# Tuning a helical minibinder against an actinomycete monooxygenase

Target, antibiotic biosynthesis monooxygenase from Actinomycetes: MTFVQLIDYRTTQPEAVDALLTQWIADSGGERTAVRTRVGRDRHDPQHFVEILEFRSHDDAVRNSALPSTNGIHERFVELCTEPPRFVDLDVFREEQL

Starting binder, 90 residues: SEEEERLREEIRILDRMIQVLRDQLFALYMVAKKLKKEAKRLKEEGDKEGAEEVAKKLKIVRKMIEKITAKLQELYKELFKVLDELDKAQ

A model of the two together, with the target as the first chain:
Amino acid sequence: MTFVQLIDYRTTQPEAVDALLTQWIADSGGERTAVRTRVGRDRHDPQHFVEILEFRSHDDAVRNSALPSTNGIHERFVELCTEPPRFVDLDVFREEQL
Amino acid sequence: SEEEERLREEIRILDRMIQVLRDQLFALYMVAKKLKKEAKRLKEEGDKEGAEEVAKKLKIVRKMIEKITAKLQELYKELFKVLDELDKAQ
């Protein structure tokens, strides 16, 4: 069952966070289990962003979170945030192609 | 089955433990960030004694980060083991 992780964060340095995502994509290649990621900026709050990570299953998300490449970027990510980021983990129970 | 349900319960427990430890780790990263900024400020002001006090605090925080990181790695290994057992039970 598809699993989605939302990473809700605030930063004054979005370019640095974007570079960190690029680094993670490069370092985790071949071993990451995320199938897609998207990052959006809140239209009403320019310092607020949400990353949307998609996995084929919860098991895959757990395997991905345990990767050294994933854990290796966590401290730098937190340093770039103005407050602790919030992770929202979702079991996707309905999906429609419109 | 009872075996599958036992394994699923174990996964829920491990997942909760991992979440608690990650929350603690991220809080410590934020504390470490603040301490590094304070040490830099004190050095720029010429306050060597204050900077040394902050450096001692940062060392303690880094040791806590190390311990939690090691515990998380242990829990991830156990979680993978249980996930693998569940796959075989299904």

The site is a mostly helical face of the target, bordered by a loop and some strand residues. Binder helix 1 lays Phe26, Tyr29 and Met30 around target Val78, with lysines reaching the acidic rim at Glu79. Helix 2 runs along the target from Asp59 to Ala66. Every structure and effect on binding here comes from a prediction model, with nothing measured.

## 1. F80L

F80L comes out ahead of the starting design in the prediction and becomes the incumbent, the design to beat. On helix 2, Phe80 rests on target Arg63 and Ala66, whereas Leu80 touches Val62 and Arg63. The smaller, branched side chain probably fits better beside the valine while staying nonpolar.

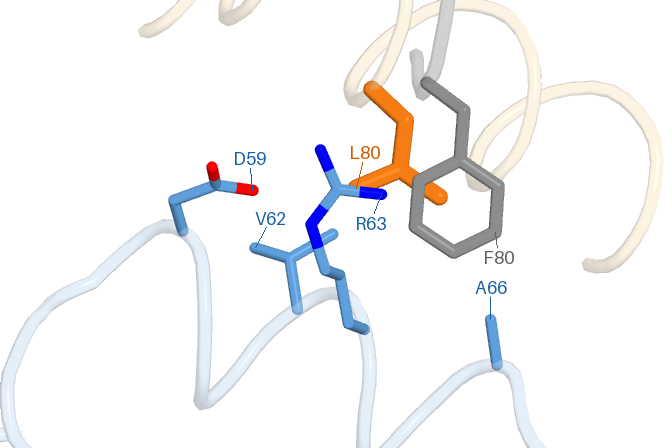
F80L near target Asp59, Val62, Arg63 and Ala66, with the old side chain gray, the new one orange and target residues blue. Here and below, any dashes link polar atoms that lie close in one sampled model; the description keeps to bonds found in a majority of the models.

## 2. K36P

K36P falls behind the incumbent in the prediction. Binder Lys36 forms a salt bridge with target Glu79, and proline makes no lasting contact. Proline also lacks the backbone NH that a helix needs, so both the missing charge and strain in helix 1 could contribute.

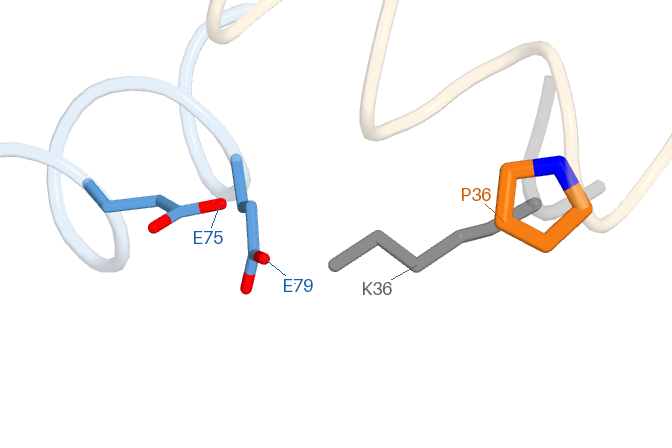
K36P beside target Glu75 and Glu79.

## 3. Q19N

With Q19N the prediction is about level, and the incumbent stays. Binder Gln19, on helix 1, has no steady partner, and the shorter asparagine only grazes target Asp89. Neither amide seems to do much for the interface.

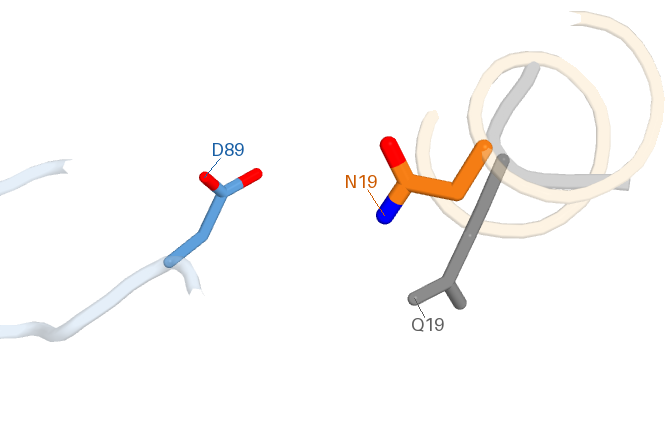
Q19N near target Asp89.

## 4. R22Q/K33R

The pair R22Q/K33R comes out behind in the prediction. On helix 1, Arg22 brushes target Gln5, Ser65 and Phe87, while Gln22 just brushes His74. Arg33 repeats what Lys33 does, lying against target Glu79 and hydrogen bonding to the backbone of Glu79 and Cys81. That makes the lost charge at 22 a suspect, but the substitutions are not separated.

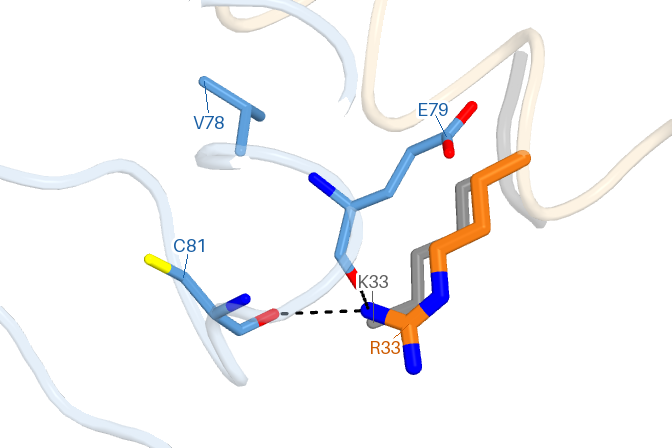
K33R with target Val78, Glu79 and Cys81.

## 5. F26L

The prediction puts F26L behind the incumbent. Binder Phe26 spans a patch formed by target His74, Val78, Pro85 and Phe87. Leucine keeps only Val78 and Phe87, which suggests that this broad surface needs the reach of a ring as well as hydrophobicity.

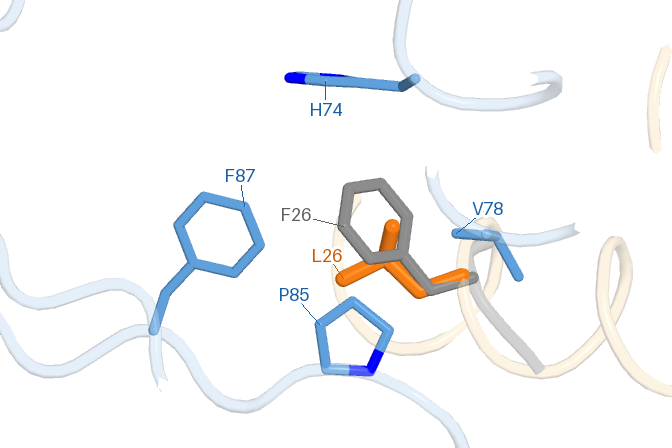
F26L against target His74, Val78, Pro85 and Phe87.

## 6. Y29N

Y29N lands far behind in the prediction. Binder Tyr29 lies across target His74, Glu75 and Val78, while asparagine hardly reaches Glu75 and Glu79. The binder shifts: its Phe26 leaves target His74 and Phe87, and its Met30 leaves Val78. New contacts, including a salt bridge from binder Arg8 to target Asp59, do not compensate. Nonpolar bulk at 29 apparently helps hold helix 1 in place.

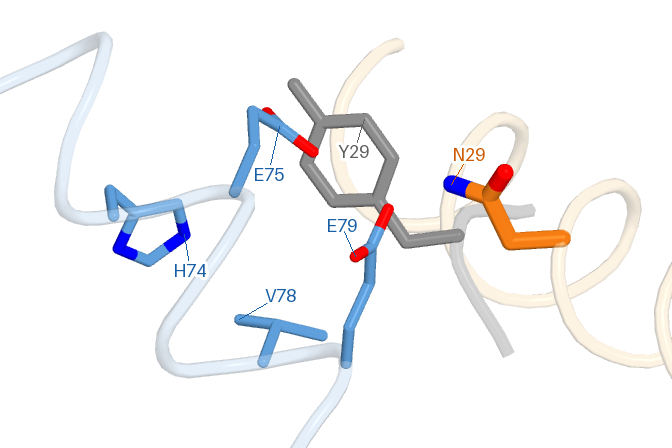
Y29N near target His74, Glu75, Val78 and Glu79.

## 7. R22H

R22H trails the incumbent in the prediction. The light touches of binder Arg22 on target Gln5, Ser65 and Phe87 give way to equally light ones on Asn71 and His74. Such faint contacts explain little, though arginine's length or charge may matter on this acidic target.

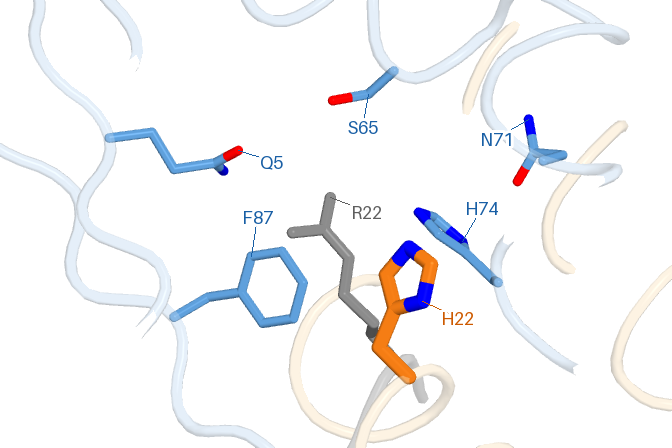
R22H among target Gln5, Ser65, Asn71, His74 and Phe87.

## 8. Y29K

Y29K comes out far behind in the prediction. Binder Lys29 forms salt bridges with target Glu75 and Glu79 but gives up the tyrosine's packing on His74 and Val78. The pose moves again, taking binder Phe26 off target His74, Pro85 and Phe87. Matching nearby charges seems a poor trade for covering the nonpolar surface.

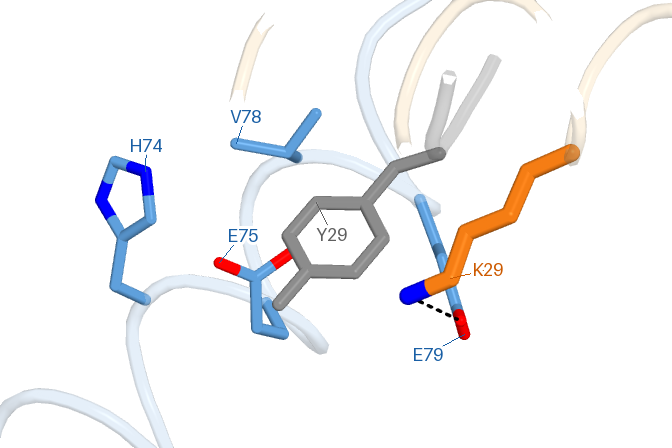
Y29K with target His74, Glu75, Val78 and Glu79.

## 9. Y76H

Y76H roughly ties in the prediction and is not kept. On helix 2, Tyr76 covers target Ser65 and Ala66, while histidine covers only Ala66. Binder Leu80 trades target Val62 for Ala66, and binder Arg8 pairs with target Asp59. A smaller ring appears tolerable, perhaps because other contacts adjust.

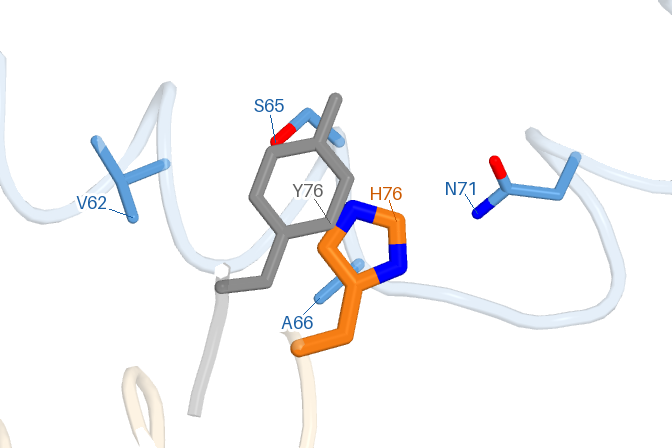
Y76H near target Val62, Ser65, Ala66 and Asn71.

## 10. Y29N/M30V

Together, Y29N/M30V fall far behind in the prediction. Binder Asn29 only skims target Glu79. Met30 had reached target Val78 and the loop residues Cys81, Glu83 and Pro84, none of which the short valine holds. The pose shifts, and binder Lys36 loses its salt bridge. Since Y29N alone already fares very poorly, the cost of M30V is unknown.

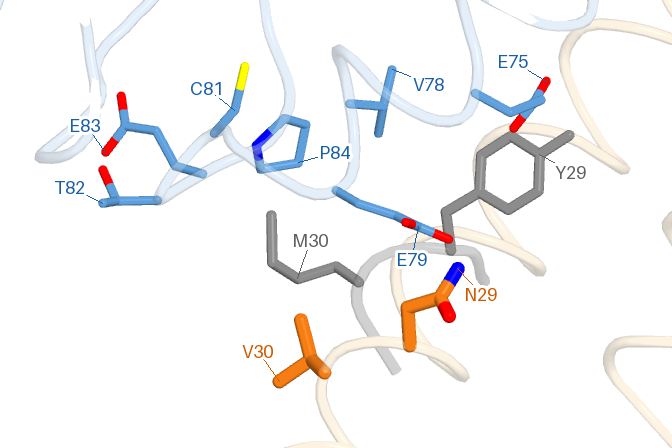
Y29N/M30V facing target Glu75, Val78, Glu79 and the Cys81 to Pro84 loop.

## 11. L80E

L80E comes out behind in the prediction. Binder Glu80 still lies against target Arg63 but forms no salt bridge with it, and the leucine's contact with Val62 is gone. This position seems to prefer nonpolar packing, and nearby target Asp59 may also discourage an acid.

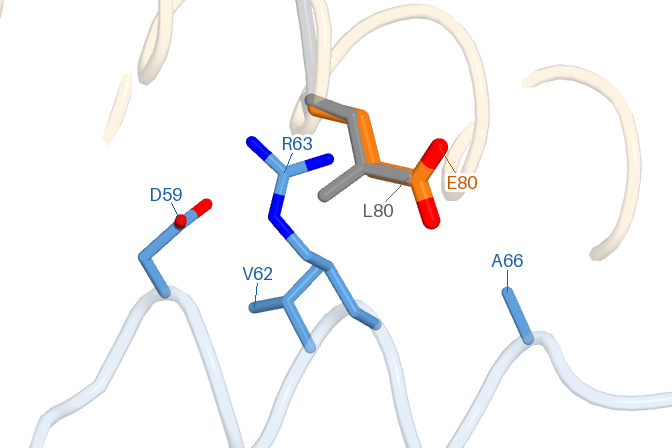
L80E beside target Asp59, Val62, Arg63 and Ala66.

## 12. R22L/Y76L

The prediction leaves R22L/Y76L far behind. The pair removes the binder's arginine near target Phe87 and its ring on target Ser65 and Ala66. No reliable placement of the binder emerges, so there are no new contacts to interpret, and neither leucine can be singled out.

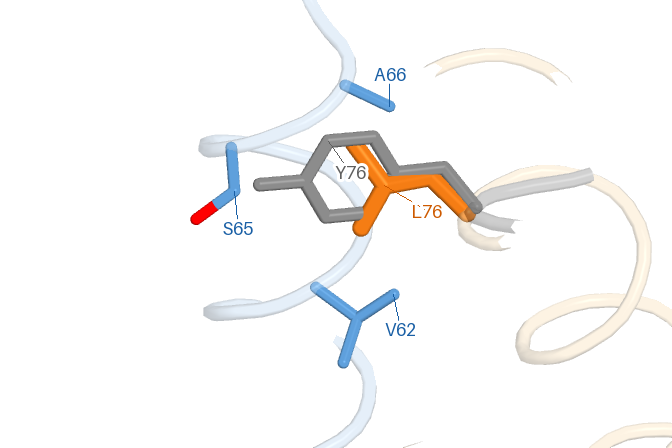
Y76L laid onto the incumbent's pose, near target Val62, Ser65 and Ala66.

## 13. F26W

F26W is about even with the incumbent in the prediction, so phenylalanine stays. Binder Trp26 covers the same target residues: His74, Val78, Pro85 and Phe87. Alongside F26L, this suggests that an aromatic ring suits the patch and that a bigger one adds little.

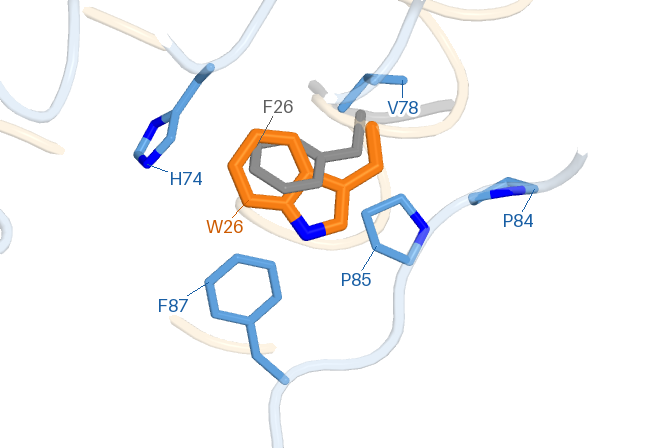
F26W against target His74, Val78, Pro84, Pro85 and Phe87.

## 14. Y29L

Y29L comes out ahead in the prediction and becomes the incumbent, joining F80L. Binder Leu29 keeps the tyrosine's contacts with target His74, Glu75 and Val78. Meanwhile binder Lys36 gains a salt bridge to target Glu75, binder Gln73 hydrogen bonds to the backbone of target Ala66, and binder Asp87 no longer sits close to the like charge of target Asp59. Leucine plausibly supplies the packing that asparagine and lysine lack, in a compact shape that lets both helices settle.

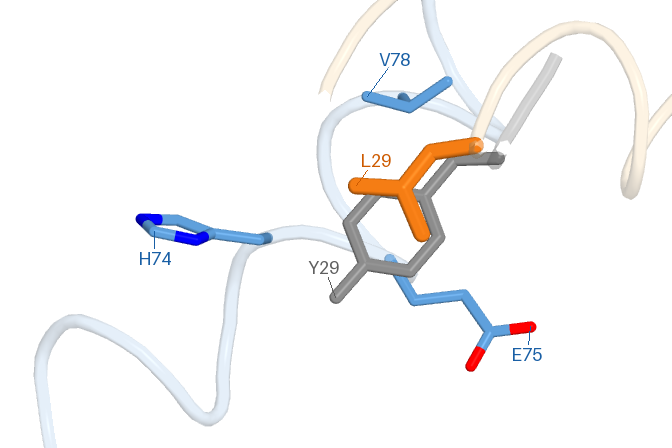
Y29L against target His74, Glu75 and Val78.

## 15. R22W/L25H

R22W/L25H drops far behind the new incumbent in the prediction. Binder Arg22 now packs on target Phe87 and forms a salt bridge with Asp89, and tryptophan trades both for His74. Binder position 25 merely grazes that histidine before and after. The Lys36 and Gln73 bonds gained in step 14 also vanish. Losing the arginine is a plausible cause, though L25H may share the blame.

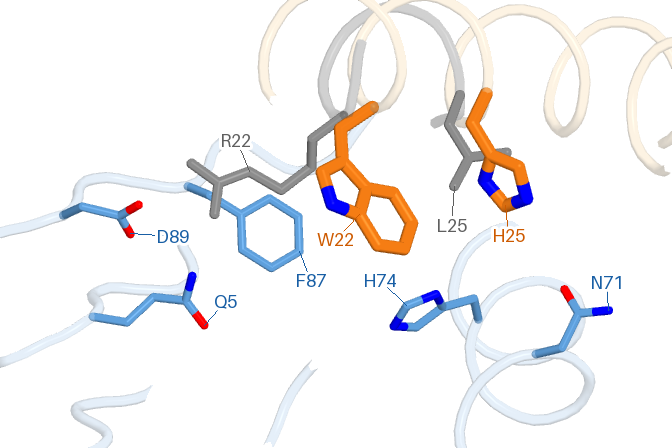
R22W/L25H near target Gln5, Asn71, His74, Phe87 and Asp89.

## 16. F26Y/L29A

In the prediction, F26Y/L29A comes out far behind. Binder Tyr26 keeps the phenylalanine's packing and adds a hydrogen bond to target His74. Binder Ala29, however, reaches only target Val78, leaving His74 and Glu75. Too little bulk at 29 would agree with earlier steps, but neither substitution is tested alone.

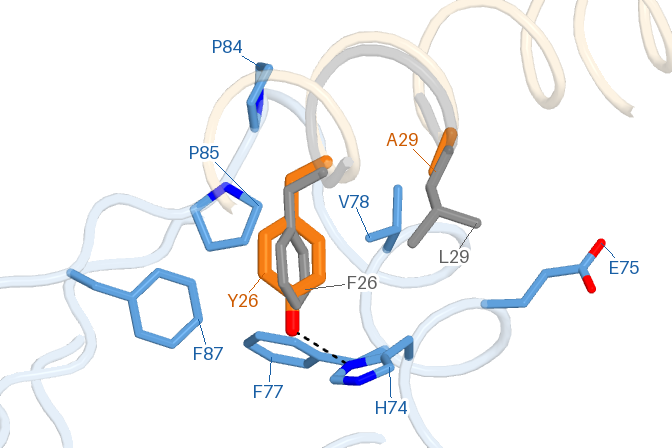
F26Y/L29A with target His74, Glu75, Val78, Pro85 and Phe87.

## 17. F26M/L79W

F26M/L79W ends up behind in the prediction. Binder Met26 holds target His74, Pro85 and Phe87 but misses Val78. On helix 2, Trp79 keeps the leucine's contact with target Val62, adds His58 and hydrogen bonds to Asp59, while binder Leu80 loses Asp59 and Val62. Either the missing ring at 26 or crowding by tryptophan could be responsible.

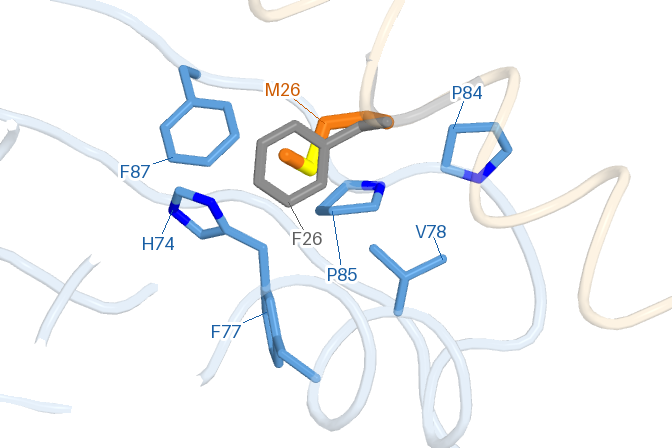
F26M against target His74, Val78, Pro85 and Phe87.

## 18. L83M

L83M makes little difference in the prediction and is set aside. Near the end of helix 2, Leu83 rests on target Asp59, and methionine extends to His58 too. Simply touching that histidine does not appear to be enough.

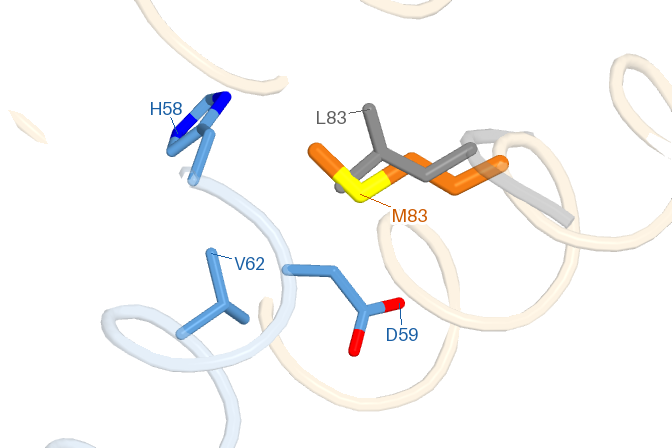
L83M near target His58, Asp59 and Val62.

## 19. A32L/L83Y

A32L/L83Y comes out ahead in the prediction, and both substitutions are kept. On helix 1, Ala32 has no steady contact, while leucine reaches target Glu75. Binder Tyr83 keeps Asp59 of the target and adds packing and a hydrogen bond with His58, which binder Asp15 now also touches. A ring with a hydroxyl may suit this polar edge, but the gain could come from either substitution or both.

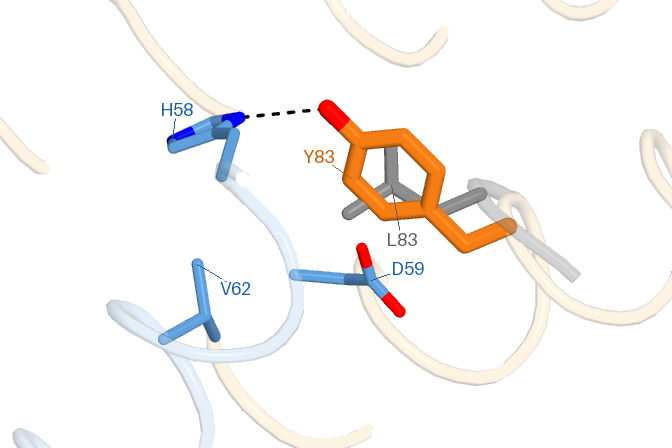
L83Y with target His58, Asp59 and Val62.

## What this target wants

The best design carries Y29L/A32L/F80L/L83Y. It comes out far ahead of the start in the prediction, with a confidently modelled interface.

Final binder: SEEEERLREEIRILDRMIQVLRDQLFALLMVLKKLKKEAKRLKEEGDKEGAEEVAKKLKIVRKMIEKITAKLQELYKELLKVYDELDKAQ

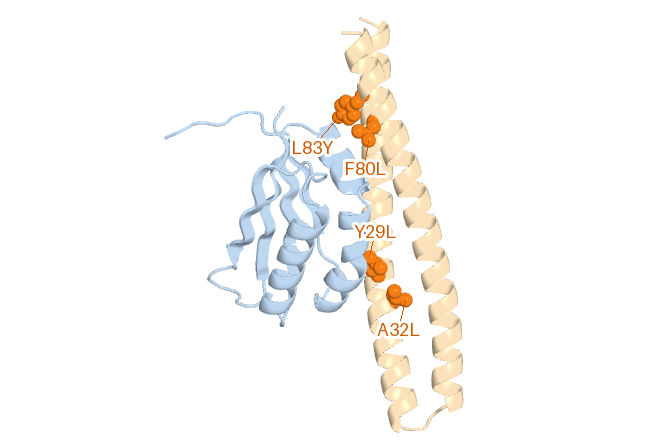
The final complex, with the target pale blue, the binder pale orange and side chains that differ from the start as orange spheres.

The predictions favor a nonpolar center on helix 1. Binder position 26 does best with phenylalanine or tryptophan across target His74, Val78, Pro85 and Phe87. Position 29 does best with leucine on target His74, Glu75 and Val78. Binder Met30 covers the adjoining loop, though it is never varied alone.

Around that center, the favored design places positive side chains: Arg22 at target Phe87 and Asp89, and Lys33, Lys36 and Arg62 along the target's Glu75 and Glu79 rim. Every variant lacking Arg22 falls behind, although only histidine is tried alone.

On helix 2, the predictions favor leucine at 80 against target Val62 and accept tyrosine or histidine at 76 over target Ala66. Binder Leu32 and Tyr83 extend the interface toward target Glu75 and His58, and are supported only as a pair.

They disfavor a small polar or charged residue at 29, leucine at 26, proline at 36 and glutamate at 80. Above all, they warn against giving up central packing for a salt bridge.